# Swapping side chains in a nanobody against RimM

The target is the PRC barrel domain of ribosome maturation factor RimM from Nitrosomonas europaea: EDGYYWTDLIGISVVNMQGEPLGTVAGLFETGANDVLRVRLSGSSKDELIPFVDQVIRQVDLESRQITVDWELGY

The starting binder is a 116-residue nanobody (VHH): QLQLVESGGGLVQAGGSLRLSCTASGSIGAMGWFRQGPGKEREFVAVINWSGTSTYYVDSVKGRFTISRDNAKNTLYLQMNSLKSEDTAVYYCAALSDPDTERLYWGKGTRVTVSS

Backbone model:
């Protein structure tokens, strides 16, 4: 399984299913069987924890440097 | 330095319910529940955004568990219904603190044992 080095994900744009920009990847936490993205929200000092699982991470496009997530902002 | 304290674990029969709480010592951002079963890696259970308007659950608990938060009390909850033996685990609360967002803080865990 060719995966992603977590450093390749830093700075990638994060958009929701409607194409709305949410923020950028600021880090990744290795929490055991699953990883969790830390996403710095656009225009905010708050970060979001987004589970790095297929049900939430709908597309990872390293060429365009964009991740599409099924997630809504809380802020 | 953020401290997280879980409570509410215990022994329960299959089909039963428990409510877990996690109280934080300071301001918290995004939070979630994780669990580690016997001989298994820690796995994601549920996450809730800061305002409580967006939640996500791993498929194995969807429809049975409910995550919620009370920001006035810096407290995260997990209502666990229709418990199954495979839900047996140590449950951990995790959170980002504000302003130290580069570190994920973990509680010490609370044990849930589901007997058949």
């Amino acid at each position: 399984e060719d995966g992603y080095y977590w450093t390749d994900l830093i700075g990638i744009s994060v958009v929701n299913m409607q194409g709305e920009p949410l923020g950028t990847v600021a880090g990744l936490f290795e929490t055991g069987a699953n990883d969790v993205l830390r996403v710095r929200l656009s225009g905010s000092s708050k970060d979001e924890l987004i589970p790095f699982v297929d049900q939430v991470i709908r597309q990872v496009d390293l060429e365009s440097r964009q991740i599409t997530v099924d997630w809504e902002l809380g802020y | 330095q953020l401290q997280l304290v879980e409570s509410g674990g215990g022994l329960v029969q299959a089909g039963g319910s428990l409510r877990l709480s996690c109280t934080a010592s300071g301001s918290i951002g995004a939070m979630g529940w994780f669990r580690q079963g016997p001989g298994k890696e820690r796995e994601f259970v549920a996450v809730i955004n800061w305002s409580g308007t967006s939640t996500y659950y791993v498929d194995s608990v969807k429809g049975r568990f409910t995550i919620s938060r009370d920001n006035a009390k810096n407290t995260l909850y997990l209502q666990m219904n229709s418990l199954k033996s495979e839900d047996t685990a140590v449950y951990y609360c995790a959170a980002l603190s504000d302003p130290d967002t580069e570190r994920l803080y973990w509680g010490k865990g609370t044990r849930v044992t589901v007997s058949s």

The target site combines hydrophobic residues (Phe29, Leu49, Pro51, Trp71) with charged ones on strands (Arg38, Arg40, Lys46, Asp47, Glu48) and a loop (Asp70, Glu72). All structures and binding effects here are computed, not measured.

Numbering is sequential along each chain rather than by antibody convention. Below, residues belong to the binder unless marked as the target's. Each candidate is built on, and compared with, the best design so far.

## V47T/E102W

Problem: Should I worry about what V47T/E102W does to binding?

Solution: Yes, binding is predicted to worsen greatly. Val47 originally rests against target Pro51 and Trp71, and Glu102 against target Arg38. Threonine may be too polar for its patch, or tryptophan too bulky, but the candidate cannot be placed reliably. Neither swap is kept.

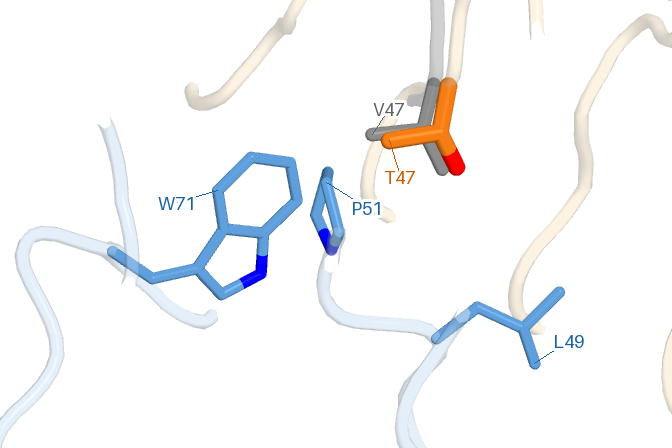
V47T is shown near target Leu49, Pro51 and Trp71, with the old side chain gray, the new one orange and target residues blue. Dashes in these pictures mark polar contacts in a single prediction; some don't hold up in repeat predictions, and the text doesn't count them.

## S54N/L96F

Problem: How does S54N/L96F affect the thermodynamic favourability of binding?

Solution: Predicted favourability goes down, so the starting design stays. Ser54 touches target Glu72, while Leu96 sits among target Phe29, Arg38, Asp47 and Leu49. A rigid ring might crowd that space, though the new contacts are uncertain.

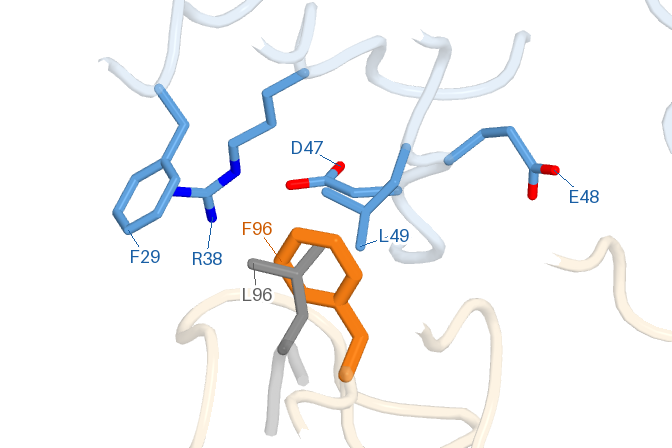
L96F is shown with target Phe29, Arg38, Asp47 and Leu49.

## Y56F/L104Y

Problem: Evaluate Y56F/L104Y: better binder, worse binder, or equivalent?

Solution: A worse binder, by prediction, and it is discarded. The pair removes a hydroxyl beside target Pro51, Val53, Val56 and Trp71, and adds a larger, more polar side chain beside target Phe29 and Leu49. Either could disturb packing, but no dependable structure emerges.

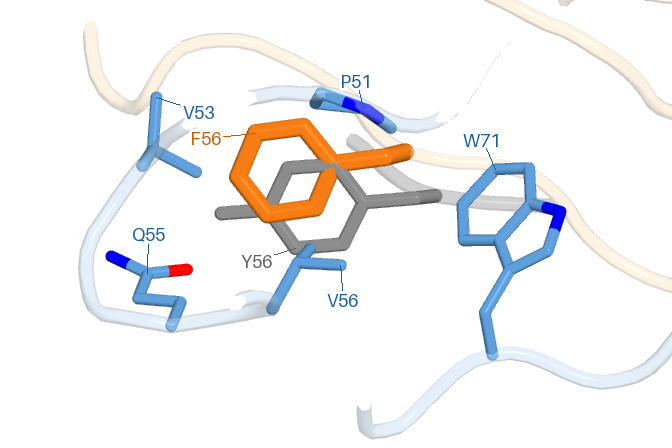
Y56F is shown with target Pro51, Val53, Val56 and Trp71.

## T55A/E102Y

Problem: What does T55A/E102Y do to binding?

Solution: It sharply weakens predicted binding and is dropped. Thr55 only grazes target Trp71, whereas Glu102 lies against target Arg38. Losing a negative charge beside arginine is a plausible cost, although the new arrangement is unresolved.

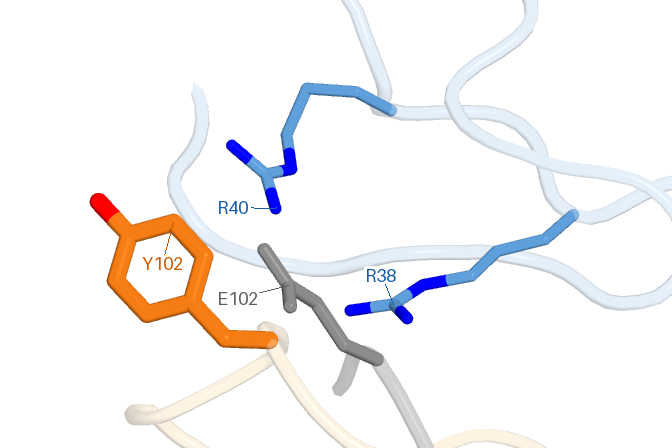
E102Y is shown with target Arg38 and Arg40.

## Y56D/T101H

Problem: Is Y56D/T101H any cause for concern?

Solution: Yes, binding is expected to be much worse, and the pair is left behind. Aspartate puts a charge where Tyr56 covers a hydrophobic patch, and histidine may disrupt Thr101's hydrogen bonds to target Arg40 and Asp47. Without a trustworthy structure, both explanations remain inferences.

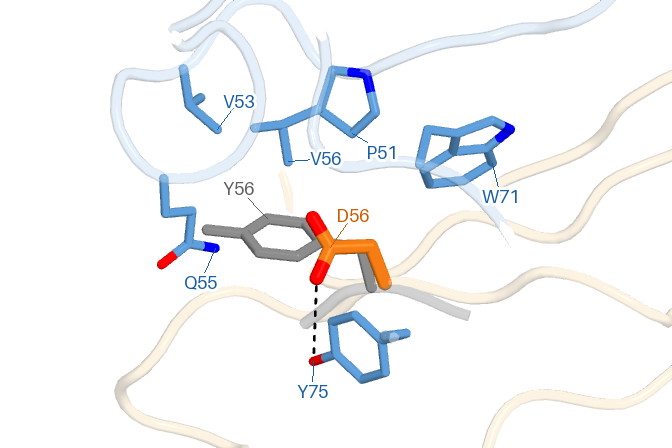
Y56D is shown with target Pro51, Val53, Val56 and Trp71.

## T101K

Problem: How does the favourability of binding respond to T101K?

Solution: It is essentially unaffected in the model, so Thr101 stays. Lysine keeps the hydrogen bond from its backbone to target Arg38 but loses those to target Arg40 and Asp47, and brings positive charge near that Arg40. New packing against target Arg38 and a hydrogen bond to the backbone of target Ser45 may compensate.

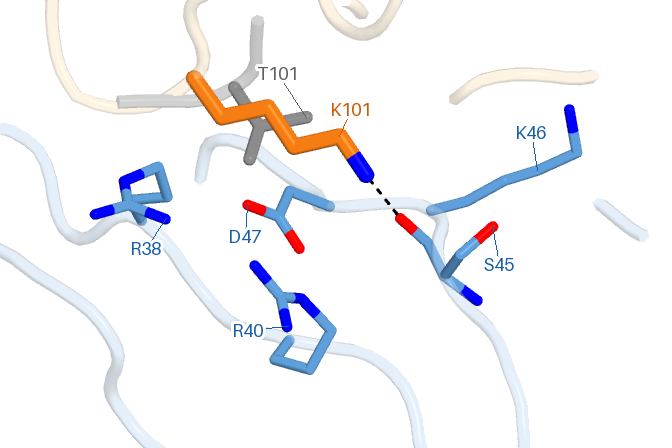
T101K is shown with target Arg38, Arg40, Ser45 and Asp47.

## Y56F/L96F

Problem: Is the Y56F/L96F candidate better, worse, or equivalent?

Solution: Worse in predicted binding, so it is set aside. Tyr56 normally meets the patch around target Pro51, and Leu96 that around target Leu49; their replacements cannot be located confidently. Both swaps appeared in earlier losing pairs, but neither is tested alone.

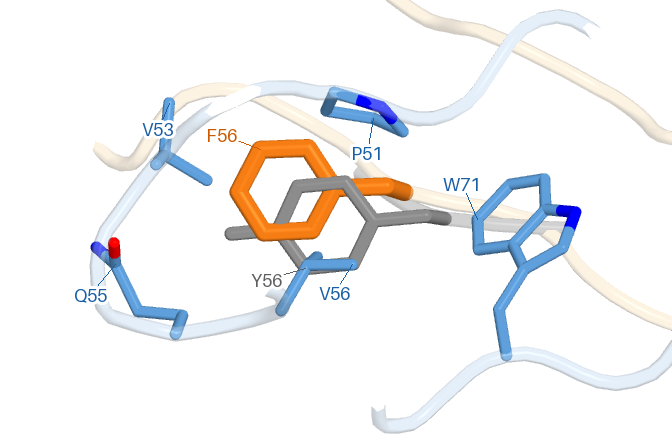
Y56F is shown with target Pro51, Gln55, Val56 and Trp71.

## W50R

Problem: What effect does W50R have on binding?

Solution: It strengthens predicted binding and is carried forward. Trp50 only skims target Lys46, Glu48 and Gly74. Arg50 packs against the first two, hydrogen-bonds to the backbone of target Asp47, and uses its own backbone to bond to target Glu48. A flexible, positive hydrogen-bond donor seems to suit this partly acidic strand, despite the like charge of target Lys46.

Nearby, Asn49 gains contact with target Trp71 and Ser51 bonds to the backbone of target Leu73, while Asp98 loses its salt bridge to target Lys46.

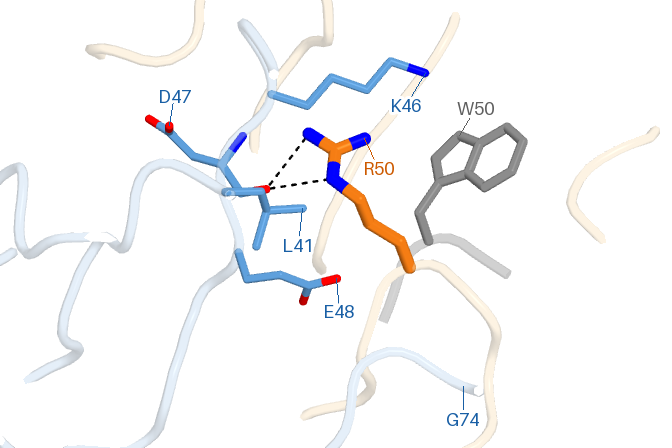
W50R is shown with target Lys46, Asp47 and Glu48.

## R50N/D98R

Problem: Need I worry about R50N/D98R?

Solution: Yes, modelled binding falls steeply, and the W50R design stands. Asparagine probably cannot match Arg50's reach to target Lys46, Asp47 and Glu48, while Arg98 replaces a negative charge with a positive one near target Lys46. The candidate's placement is too uncertain to check either idea.

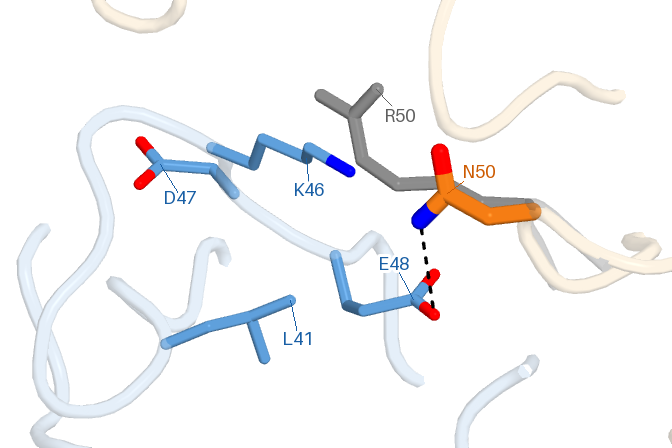
R50N is shown with target Lys46, Asp47 and Glu48.

## S54T

Problem: How is the favourability of binding affected by S54T?

Solution: It is predicted to hold steady, so Ser54 remains. Both small hydroxyl residues touch target Trp71 and hydrogen-bond to the backbone of target Glu72. Elsewhere, changes may cancel: Asp98 regains its salt bridge, while Phe44 loses its backbone hydrogen bond to target Asn34 and some packing.

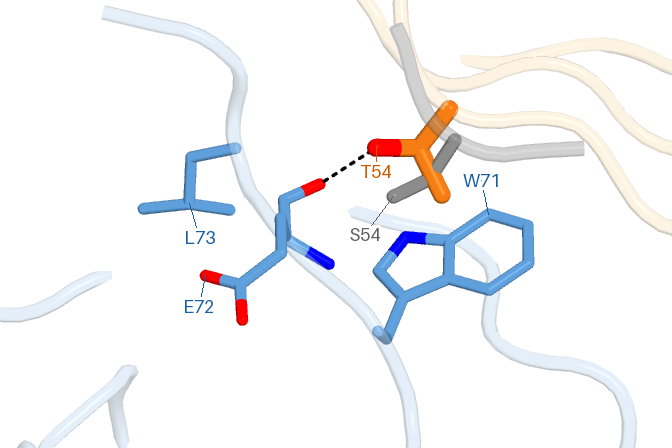
S54T is shown with target Trp71, Glu72 and Leu73.

## N49R/S54M

Problem: Evaluate N49R/S54M: better, worse, or equivalent?

Solution: A worse binder in the model, and it is not kept. Both positions still touch target Trp71, with Arg49 also reaching target Glu48 and Met54 target Leu73. However, both lose their hydrogen bonds to the backbone of target Glu72, and Ser51 loses its bond to the same loop. Extra packing apparently does not repay those losses.

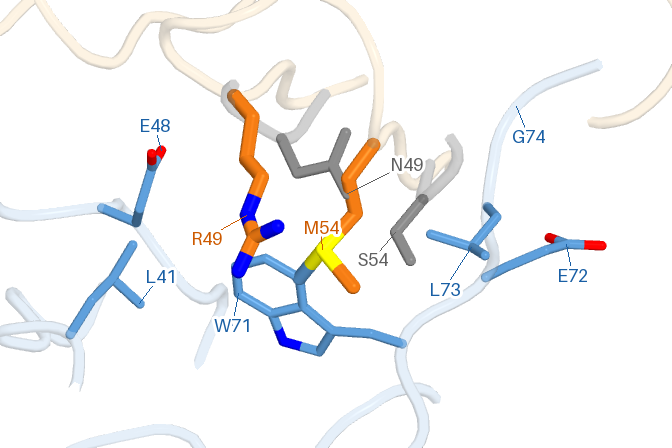
N49R/S54M is shown with target Glu48, Trp71, Glu72 and Leu73.

## I48V/E102M

Problem: What does I48V/E102M do to binding?

Solution: It greatly weakens computed binding and is discarded. Ile48 hardly reaches target Trp71, while methionine removes Glu102's charge beside target Arg38. The new contacts are unknown, but every uncharged replacement tried at 102 accompanies a large loss, always with a second swap.

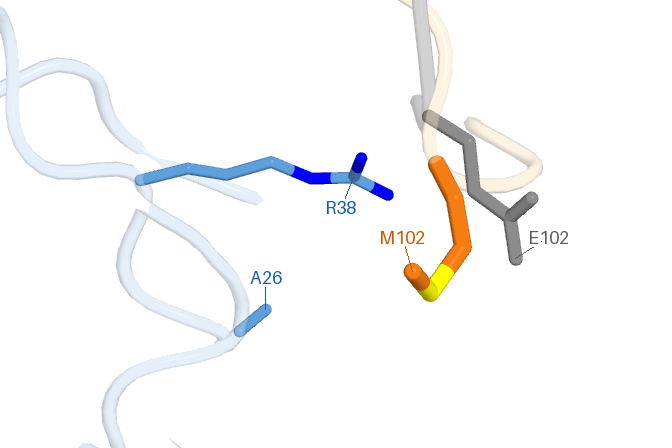
E102M is shown with target Ala26 and Arg38.

## N49S/L96P

Problem: Should N49S/L96P concern me?

Solution: Yes, far poorer binding is predicted, so neither swap stays. Ser49 preserves Asn49's contacts with target Trp71 and Glu72, but Pro96 loses Leu96's contact with target Phe29. Farther away, Arg42 loses its hydrogen bonds to the backbone of target Thr31 and Ala33. Proline's constrained backbone may shift how the nanobody sits.

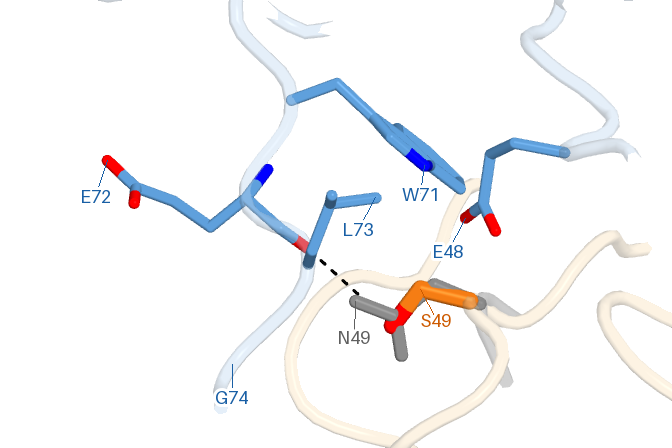
N49S is shown with target Trp71 and Glu72.

## A30G/S54R

Problem: How does A30G/S54R change the favourability of binding?

Solution: Predicted favourability goes up, and both swaps join W50R. Arg54 stays against target Trp71 and trades serine's bond to target Glu72 for a salt bridge with target Asp70 and a hydrogen bond to its backbone. Gly30 largely gives up alanine's packing against target Glu48 and Leu49. The new charge pair is a plausible benefit, but the two swaps' contributions cannot be separated.

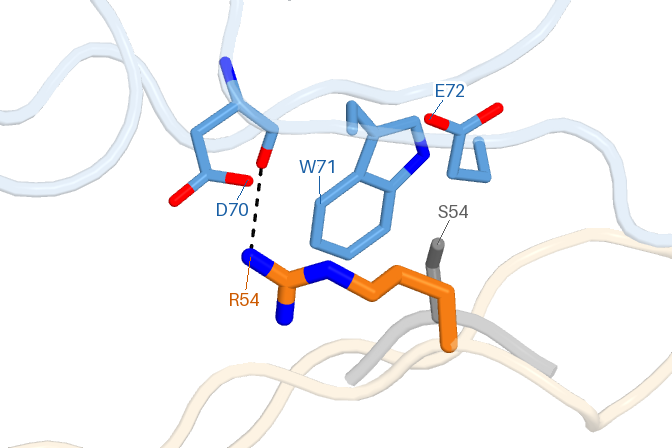
S54R is shown with target Asp70, Trp71 and Glu72.

## N49S/D98T

Problem: Does N49S/D98T give a better, worse, or equivalent binder?

Solution: A much worse one, as modelled, and it is dropped. Ser49 still touches target Trp71 but this time loses the hydrogen bond to target Glu72. Position 98 goes from brushing target Lys46 to brushing target Ser45, and Arg50 loses its bond to target Asp47. A weakened hold on the target's backbone may explain the decline.

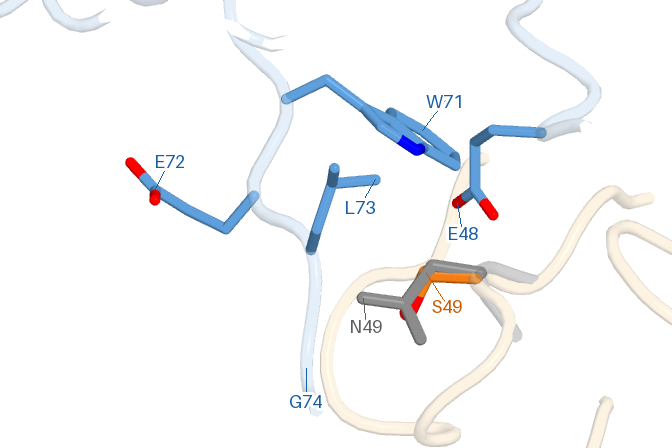
N49S is shown with target Glu48, Trp71 and Glu72.

## V47S/R50Y

Problem: What happens to binding with V47S/R50Y?

Solution: It is predicted to weaken severely, so Val47 and Arg50 stay. Serine retains little of valine's contact with target Pro51 and Trp71. Tyr50 leaves the charged strand for target Gly74 and Tyr75, giving up arginine's hydrogen bonds. Both the hydrophobic and the polar loss could contribute.

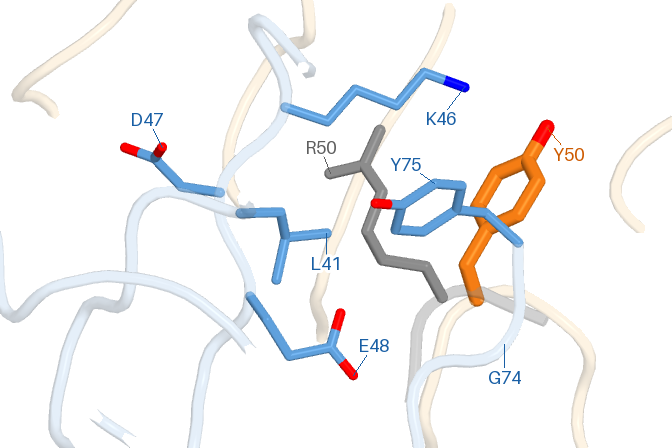
R50Y is shown with target Asp47, Glu48, Gly74 and Tyr75.

## N49Y/Y56V

Problem: Is there reason to worry about N49Y/Y56V?

Solution: Yes, expected binding is far weaker, and the pair is set aside. Tyr49 keeps asparagine's contacts, adding packing against target Glu48 and a hydrogen bond to target Trp71. Val56, however, loses target Pro51, Val53, Gln55 and Val56, keeping only target Trp71. Valine seems too short to cover tyrosine's patch.

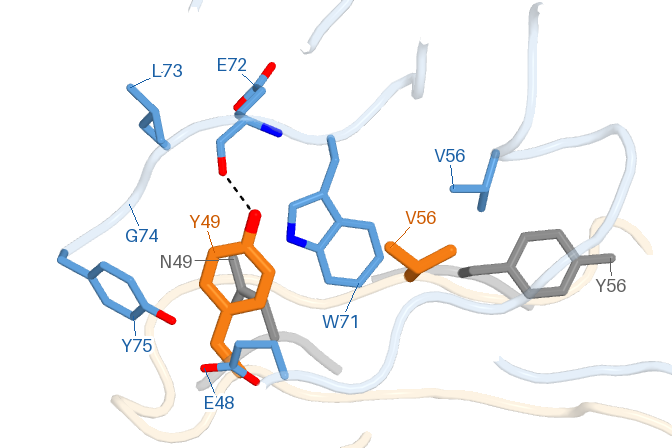
N49Y/Y56V is shown with target Glu48, Val56, Trp71 and Glu72.

## N49H/R50N

Problem: How does N49H/R50N affect the favourability of binding?

Solution: Computed favourability drops sharply, leaving the best design so far unchanged. Asn49 and Arg50 hydrogen-bond to the backbone of target Glu72 and Asp47, respectively. Altering their shape and reach may break both links, though no reliable structure confirms it.

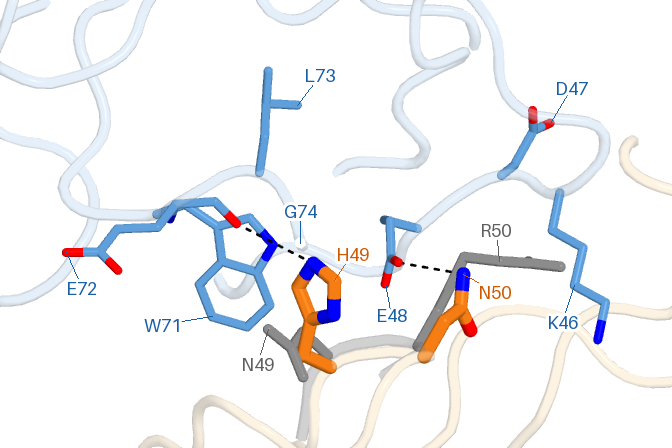
N49H/R50N is shown with target Asp47, Glu48, Trp71 and Glu72.

## M31A/P99S

Problem: Evaluate M31A/P99S: better binder, worse binder, or equivalent?

Solution: A better binder, by prediction, and both swaps are kept. Position 31 only grazes target Leu49 before and after, and Ser99 loses proline's faint contact with target Ser45. Leu96 gains packing against target Glu48, while Phe44 loses it against target Asp35. These small changes do not explain the gain.

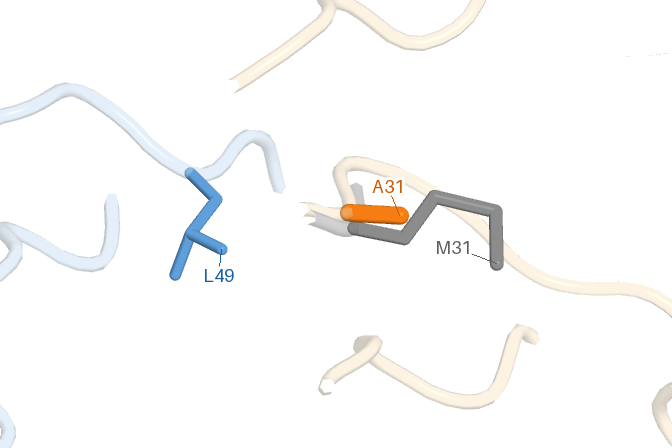
M31A is shown with target Leu49.

## A30G/M31A/W50R/S54R/P99S

The best design overall carries these five swaps: QLQLVESGGGLVQAGGSLRLSCTASGSIGGAGWFRQGPGKEREFVAVINRSGTRTYYVDSVKGRFTISRDNAKNTLYLQMNSLKSEDTAVYYCAALSDSDTERLYWGKGTRVTVSS

It is predicted to bind far better than the start, with moderate confidence in the modelled interface.

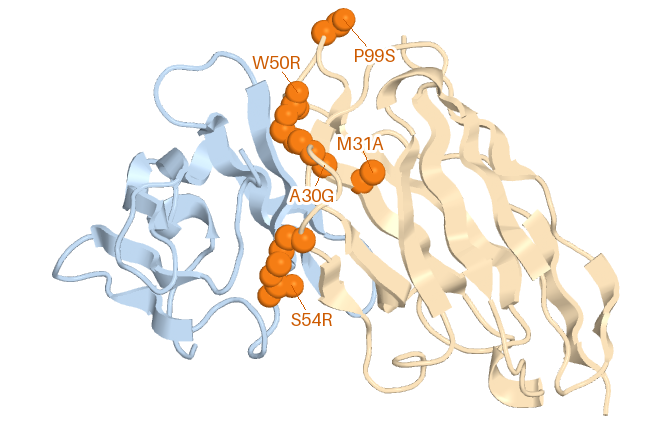
The final complex shows the target in pale blue and the binder in pale orange, with changed side chains as orange spheres.

## What this target wants from a binder

The predictions favour a hydrophobic centre: Phe44, Val47 and Tyr56 around target Pro51, the latter two also meeting target Trp71, and Leu96 and Leu104 against target Phe29 and Leu49.

Around it, they favour polar side chains that reach the target's backbone and acidic groups. Arg50 has the clearest support, since it helps on its own. Arg54 pairs with target Asp70, Asn49 and Ser51 hydrogen-bond to the same loop, and Arg42 and Thr101 add further bonds. Serine and threonine appear interchangeable at 54, as do threonine and lysine at 101.

The predictions discourage polar residues at 47, replacing Tyr56 or Asn49, phenylalanine or proline at 96, and removing the charges of Arg50, Asp98 or Glu102. These cautions come from paired swaps, so each is tentative for any single position.